Substitutions in a nanobody modelled against 4-oxalocrotonate tautomerase

The nanobody covered a mostly helical surface of 4-oxalocrotonate tautomerase from Pseudomonadota, where two helices and their neighbouring loops mixed charged and nonpolar side chains. All structures and binding effects described here, however reasonable they seem, were computed and not measured. Residues were numbered sequentially along each chain.

Target sequence: MPFVRIHHPSGNDPLYPTALSKGVHRALVDVFGIPQDDYFQALTSHNAGTELIGPAEFMGITHSDDLVIIQITCAEGRTTEQKKALYEAIAENVSNDAGVPRDDVIINLVETKRENWSFGNGHAPFA

Starting nanobody: DVQLVESGGGLVQPGGSLRLSCAASESIFSDGGMAWYRQGPGEQRELVAVIFSSGGTYYADSVKGRFTISRDNAKNMVYLLMSNLRPEDTAVYYCNRGDNGPWGQGTQVTVSS

The two are predicted to dock like this:
Amino acid sequence: MPFVRIHHPSGNDPLYPTALSKGVHRALVDVFGIPQDDYFQALTSHNAGTELIGPAEFMGITHSDDLVIIQITCAEGRTTEQKKALYEAIAENVSNDAGVPRDDVIINLVETKRENWSFGNGHAPFA
Amino acid sequence: DVQLVESGGGLVQPGGSLRLSCAASESIFSDGGMAWYRQGPGEQRELVAVIFSSGGTYYADSVKGRFTISRDNAKNMVYLLMSNLRPEDTAVYYCNRGDNGPWGQGTQVTVSS
């Protein structure tokens, strides 16, 4: 059930958005053990530098125009070690499959309570 | 139907080694990455190591450099080679796909004389 937003630069080859999408999903399956069919994502392409903005350097990491911002909303209850494993799996997958430099992969994980989820018709199936 | 069977635990002296094995059903094994967890007395179950579907790995800081996770896809097996064992490694060890059940019974590792 994780909900994923992927903000990425425009101007990449046609397979780039699919490689990002599948790479993030595979990491969620591998590390968080979500079902394969729990695939909820929104991808948005941006003009780098004007619509997708990050500092040139942050905490010793250098960023480029290849910057990608990935926000994942998920249920509470996972440990710090599981979250770290997820960040590593995402960085590896998107680097290998989409060619994003690992230093350009920014991840924000947002935990929410189970009652905060509705998948249609105004129903709260987890409340 | 769906089974995870951990084995290879036992009593070992500090500095010793053990190799844990996990037999997983085809449906669990083929779905993605596999992981080892451990749970000490009165503690939460914690992640120890992950092997991703890509073959990449992740290790908790407490075991990095001492433990090695591997998988044999032909046999639906996952392994944890534990070296330079310490008393704080004493726990029941479980394998799983992510953090989701079902859980096996685990295999006890005890590091002491």

Each design was made from, and compared with, the current lead, initially the starting nanobody.

The first design combined D31->Q in CDR1 with F52->K in CDR2. Binder D31 had formed a backbone hydrogen bond with target Q36, while F52 had rested against target V31, E88 and A89. The predicted effect was strongly negative, and no reliable pose emerged. Burying a charge on a partly nonpolar patch may have been costly, although the pair could not be separated here.

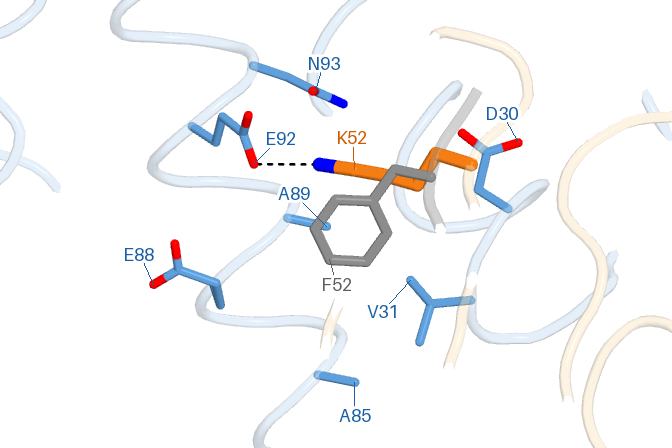
F52->K near target V31, E88 and A89, with the old side chain gray, the new one orange and target residues blue. Here and below, any dashes link polar atoms that lie close in one sampled model; the description keeps to bonds found in a majority of the models.

Next came S53->H in CDR2 and R97->Y in CDR3. Binder S53 had hydrogen-bonded to target D30 through backbone and side chain, and R97 had grazed target V29, G33 and I34. Together they had a large negative predicted effect, leaving the placement uncertain. Histidine perhaps could not reproduce the close fit of serine, but tyrosine could also have been responsible.

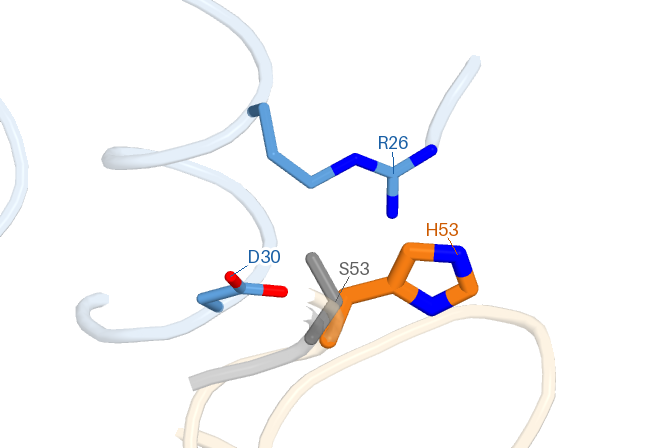
S53->H beside target R26 and D30.

D99->G and N100->Q altered CDR3, where binder D99 had leaned on target Q82 and N100 had hydrogen-bonded to the backbone of target G33. The predicted effect was positive, and this design became the current lead. Both new residues made only light contact, G99 with target Q82 and Q100 with target F32 and R78, but binder G98 gained a backbone hydrogen bond to Q82. A more flexible, less acidic loop may have settled more easily near the target's carboxylates.

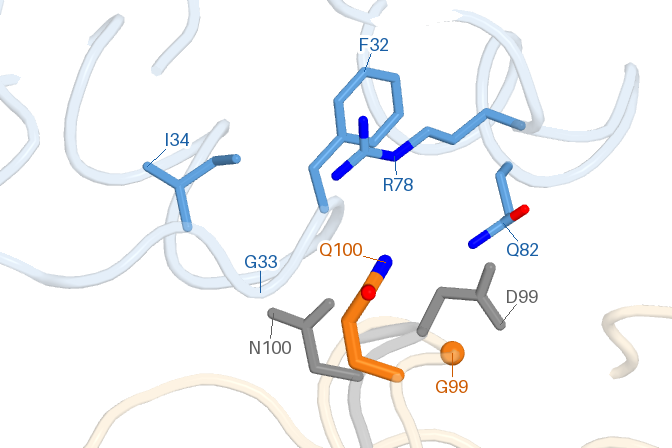
D99->G and N100->Q with target F32, G33, R78 and Q82.

T57->P was paired with G98->R. Binder T57, in CDR2, had brushed target E88 and E92, and G98 held its new bond to target Q82. The prediction was sharply negative, with no dependable pose. Proline may have distorted the strand, or arginine may have crowded the space beneath CDR3.

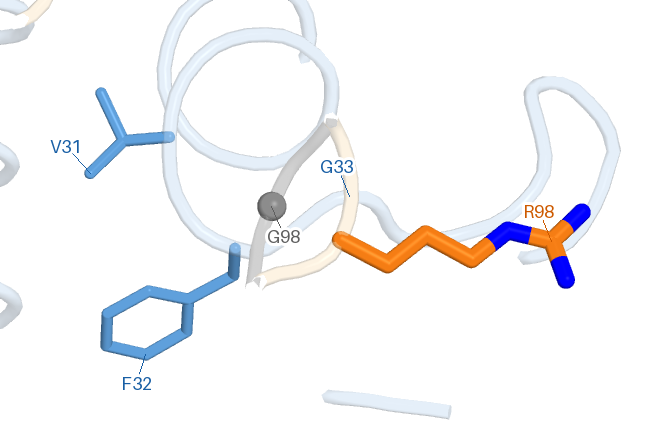
G98->R near target V31, F32 and G33.

Another design carried Y58->F and G98->D. Binder Y58, in CDR2, had hydrogen-bonded to target E81 and lain across K84, A85 and E88, while the G98 backbone had bonded to target Q82. A strongly negative effect was predicted. F58 kept the packing on K84 and A85 but lost E81 and E88. D98 retained the backbone bond and pressed on target G33, against which binder R97 no longer packed. The missing hydroxyl and the added carboxylate were both plausible causes.

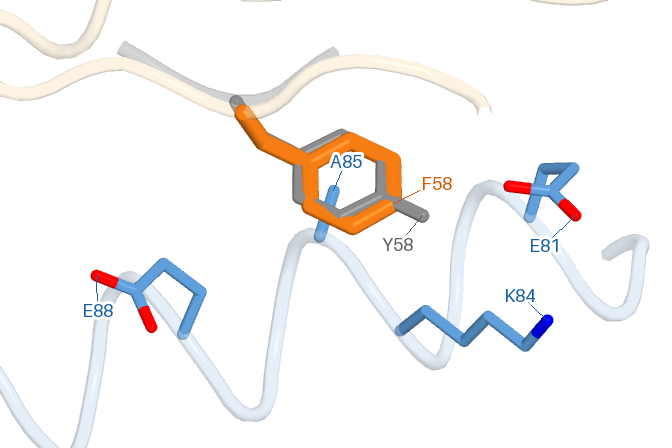
Y58->F with target E81, K84, A85 and E88.

Y58->I alone replaced the tyrosine that spanned target E81, K84, A85 and E88. Its predicted effect was large and negative, and the complex could not be modelled with confidence. Isoleucine offered neither a flat ring to lie on the helix nor a hydroxyl to reach E81, so hydrophobicity alone appeared insufficient.

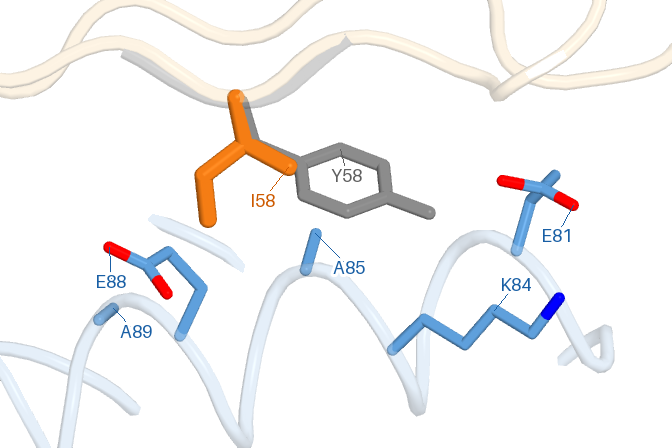
Y58->I laid onto the earlier design's pose, beside target E81, K84, A85 and E88.

G33->V changed the binder's CDR1 glycine, whose backbone had hydrogen-bonded to target D30. This proved strongly negative in the prediction and yielded no trustworthy pose. A branched side chain probably obstructed the close approach that the backbone bond required.

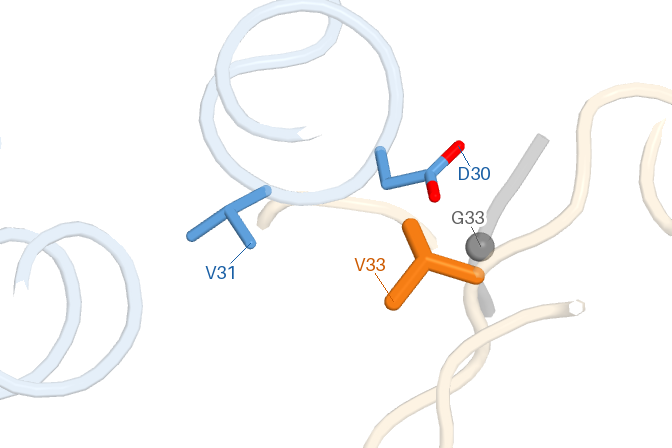
Binder G33->V next to target D30 and V31.

D31->L was tried with G101->D. Binder D31 had made a backbone hydrogen bond to target Q36, whereas G101, in CDR3, had no consistent contact. The pair had a positive predicted effect and was carried forward in the current lead. L31 only skimmed target V29, and D101 remained free of steady contact, so the contacts did not explain the gain or assign it to either substitution.

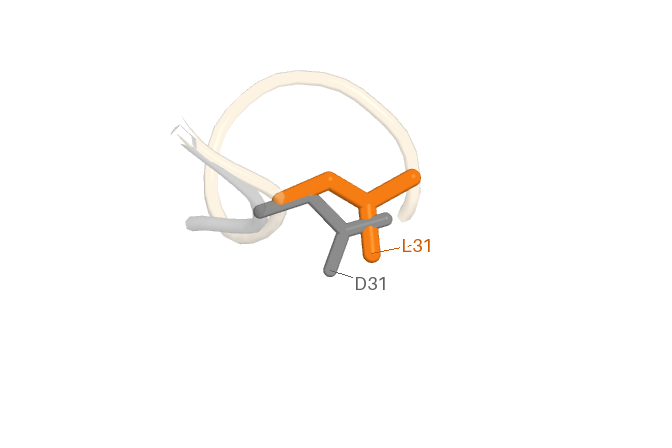
D31->L, with no target residue close enough to be drawn.

G56->R and R97->M followed. Binder G56, in CDR2, had lain just within reach of target E92, while R97 by now hydrogen-bonded to the backbones of target V29 and G33 and packed against the latter. The predicted effect was heavily negative. R56 packed and formed a salt bridge with E92, and binder A60 gained contact with target E81, but M97 had no stable partner and binder F52 lost its packing on target E88. The salt bridge apparently could not offset these losses, which included backbone bonds that methionine's side chain could not supply.

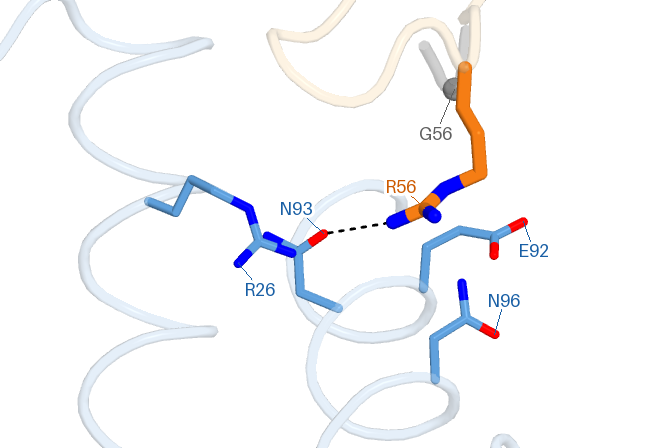
G56->R among target R26, E92, N93 and N96.

S53->R and T57->K replaced the binder serine bonded to target D30 and the threonine at the fringe of target E88 and E92. Here the predicted effect was strongly negative, and no convincing pose was found. Although both new residues were positively charged and near acidic partners, charge matching may have mattered less than the snug fit of serine.

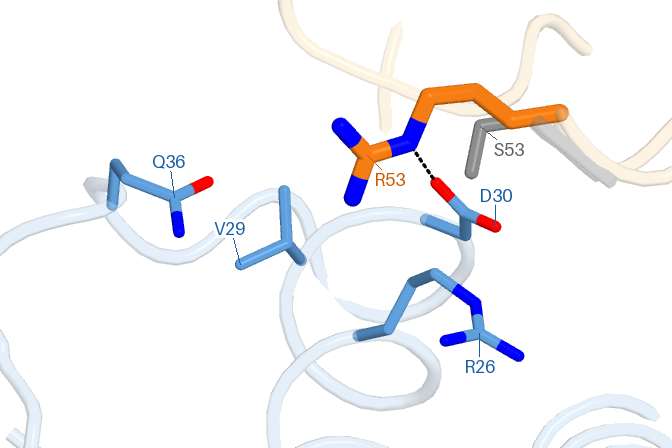
S53->R near target R26, V29, D30 and Q36.

R97->H exchanged the binder arginine that had bonded to the backbones of target V29 and G33. With a positive predicted effect, it became the current lead. H97 kept the bond to V29 and packed on both residues. Binder S54 gained a hydrogen bond to target E92 and binder Q100 settled against target G33, although binder G98 lost its bond to target Q82. The compact imidazole seemed to suit this turn by combining a hydrogen-bond donor with a flat packing face.

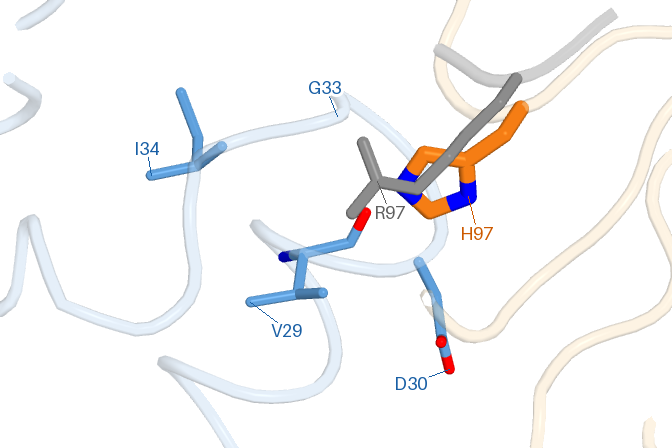
R97->H with target V29, D30, G33 and I34.

Y58->I was then applied to this lead, whose tyrosine still bonded to target E81 and covered K84, A85 and E88. The predicted effect was again strongly negative, without a reliable pose. The intervening substitutions had evidently not reduced the dependence on tyrosine.

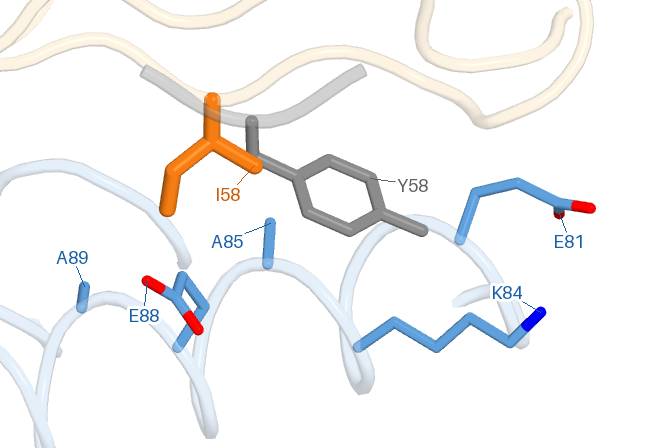
Y58->I alongside target E81, K84, A85 and E88.

F52->M was combined with G98->Y. Binder F52 had packed against target V31, E88 and A89, and G98 had lightly touched target D30 through G33, as well as Q82. A large negative effect was predicted, and the pose became uncertain. Methionine may have filled the patch less well than a ring, or tyrosine may have lacked room.

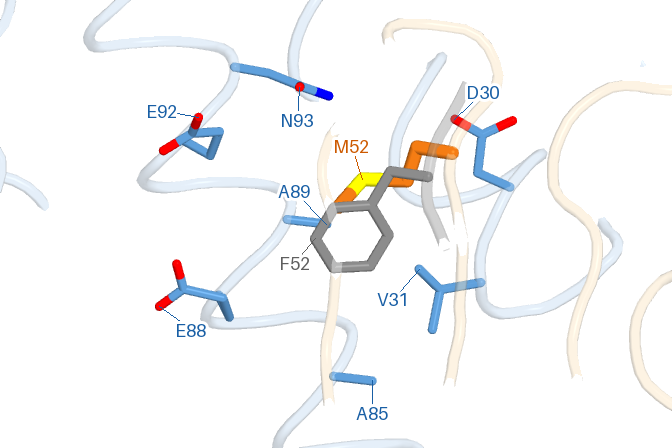
F52->M facing target V31, E88 and A89.

F52->K, this time alone, altered the binder's contact with target V31, E88 and A89. The predicted effect was strongly negative, with no credible placement, so lysine needed no accompanying substitution to disrupt the model. Despite nearby glutamates, the site seemed to favor nonpolar packing over an opposite charge.

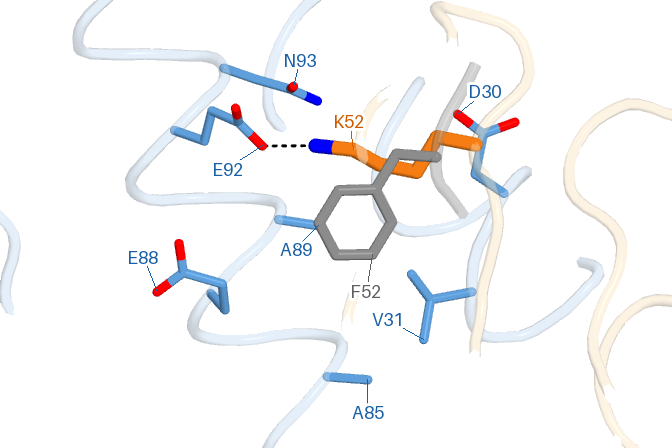
F52->K with target V31, E88, A89 and E92.

Q100->V replaced a binder glutamine that had hydrogen-bonded to the backbone of target F32 and rested on target G33. The predicted effect was neutral, and the current lead was kept. V100 only brushed those residues, and binder H97 lost its packing on G33, suggesting that these particular contacts contributed little.

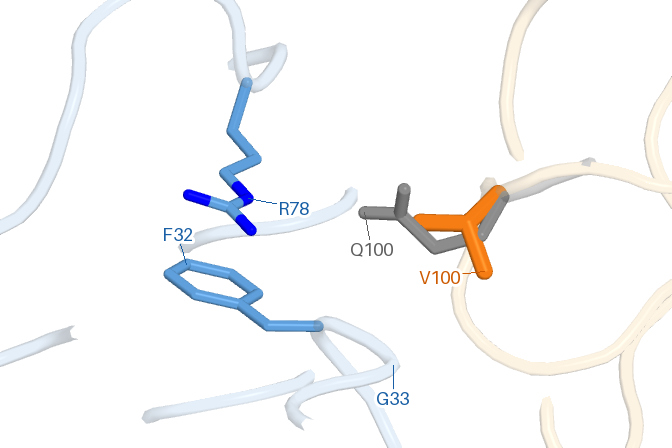
Q100->V near target F32, G33 and R78.

S53->G and G98->F changed the binder serine bonded to target D30 and the glycine that skirted target D30 through G33 and Q82. Their joint predicted effect was sharply negative, and no pose was well supported. Loss of the serine hydroxyl, crowding by phenylalanine, or both could have accounted for this.

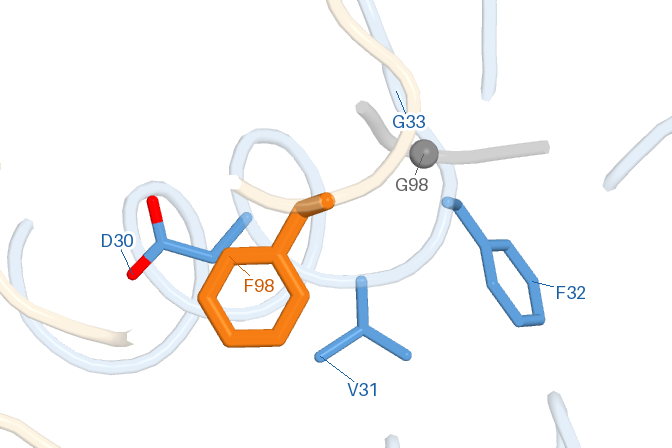
G98->F beside target D30, V31, F32 and G33.

G98->I changed only that binder glycine, with its light contacts to target D30 through G33 and Q82. The prediction was strongly negative. I98 packed on target F32 and G33, but the hydrogen bonds from binder Y37 to target Q82 and binder S54 to target E92 disappeared, as did the packing of binder H97 on G33. The side chain probably acted as a wedge, consistent with the poor showing of every design that replaced this glycine.

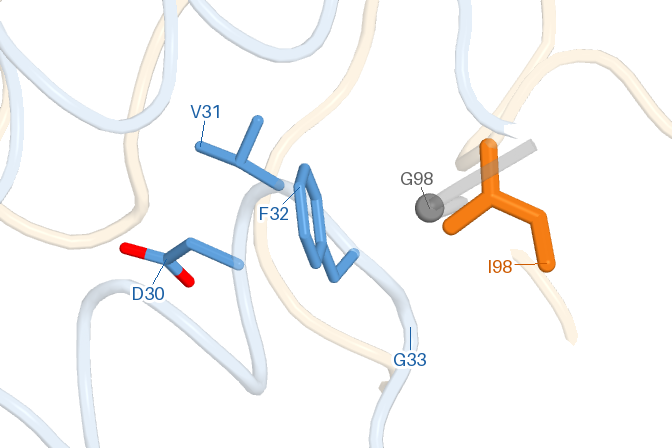
G98->I with target D30, V31, F32 and G33.

G33->P and G98->L replaced the binder glycine bonded through its backbone to target D30 and the one grazing target D30 through G33 and Q82. The predicted effect was large and negative, and the pose was unresolved. Proline lacks a backbone NH and leucine adds bulk, so either could have prevented a close approach.

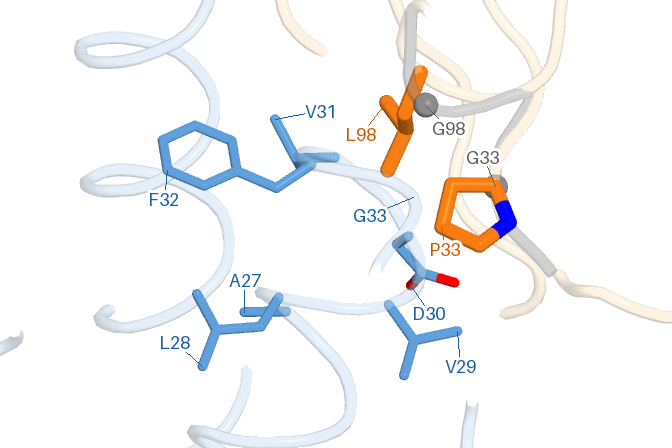
Binder G33->P and G98->L laid onto the earlier design's pose, near target V29, D30, V31, F32 and G33.

The best design overall carried D31->L, R97->H, D99->G, N100->Q and G101->D. It had a confidently modelled interface and was predicted to be far better than the starting nanobody.

Final nanobody: DVQLVESGGGLVQPGGSLRLSCAASESIFSLGGMAWYRQGPGEQRELVAVIFSSGGTYYADSVKGRFTISRDNAKNMVYLLMSNLRPEDTAVYYCNHGGQDPWGQGTQVTVSS

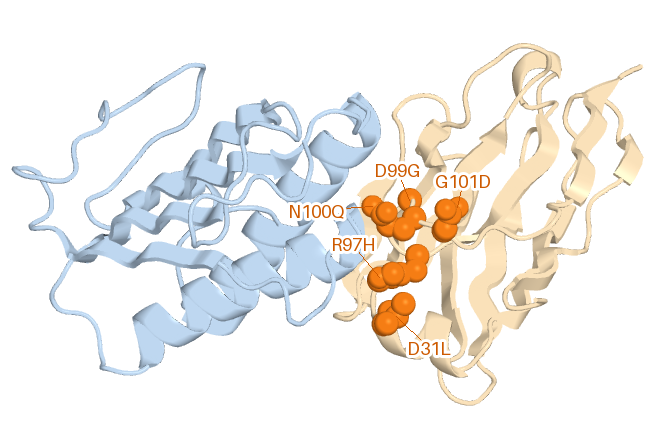
The final complex, with the target pale blue, the binder pale orange and side chains differing from the start as orange spheres.

The predictions favored aromatic side chains on the target's helical face: binder F52 on target V31, E88 and A89, and binder Y58 across target K84, A85 and E88 with its hydroxyl at E81. Target D30 was held by binder G33 and S53, although the serine was never changed alone. Histidine was preferred to arginine at binder position 97, against target V29 and G33, and position 100 accepted glutamine or valine. Binder Y37, L47, S54 and A60 added contacts with target E81, Q82 and E92 but were not varied. The predictions argued against adding side chains at binder glycines 33 and 98, placing lysine at 52 or isoleucine at 58, and pursuing salt bridges at the expense of close backbone contact.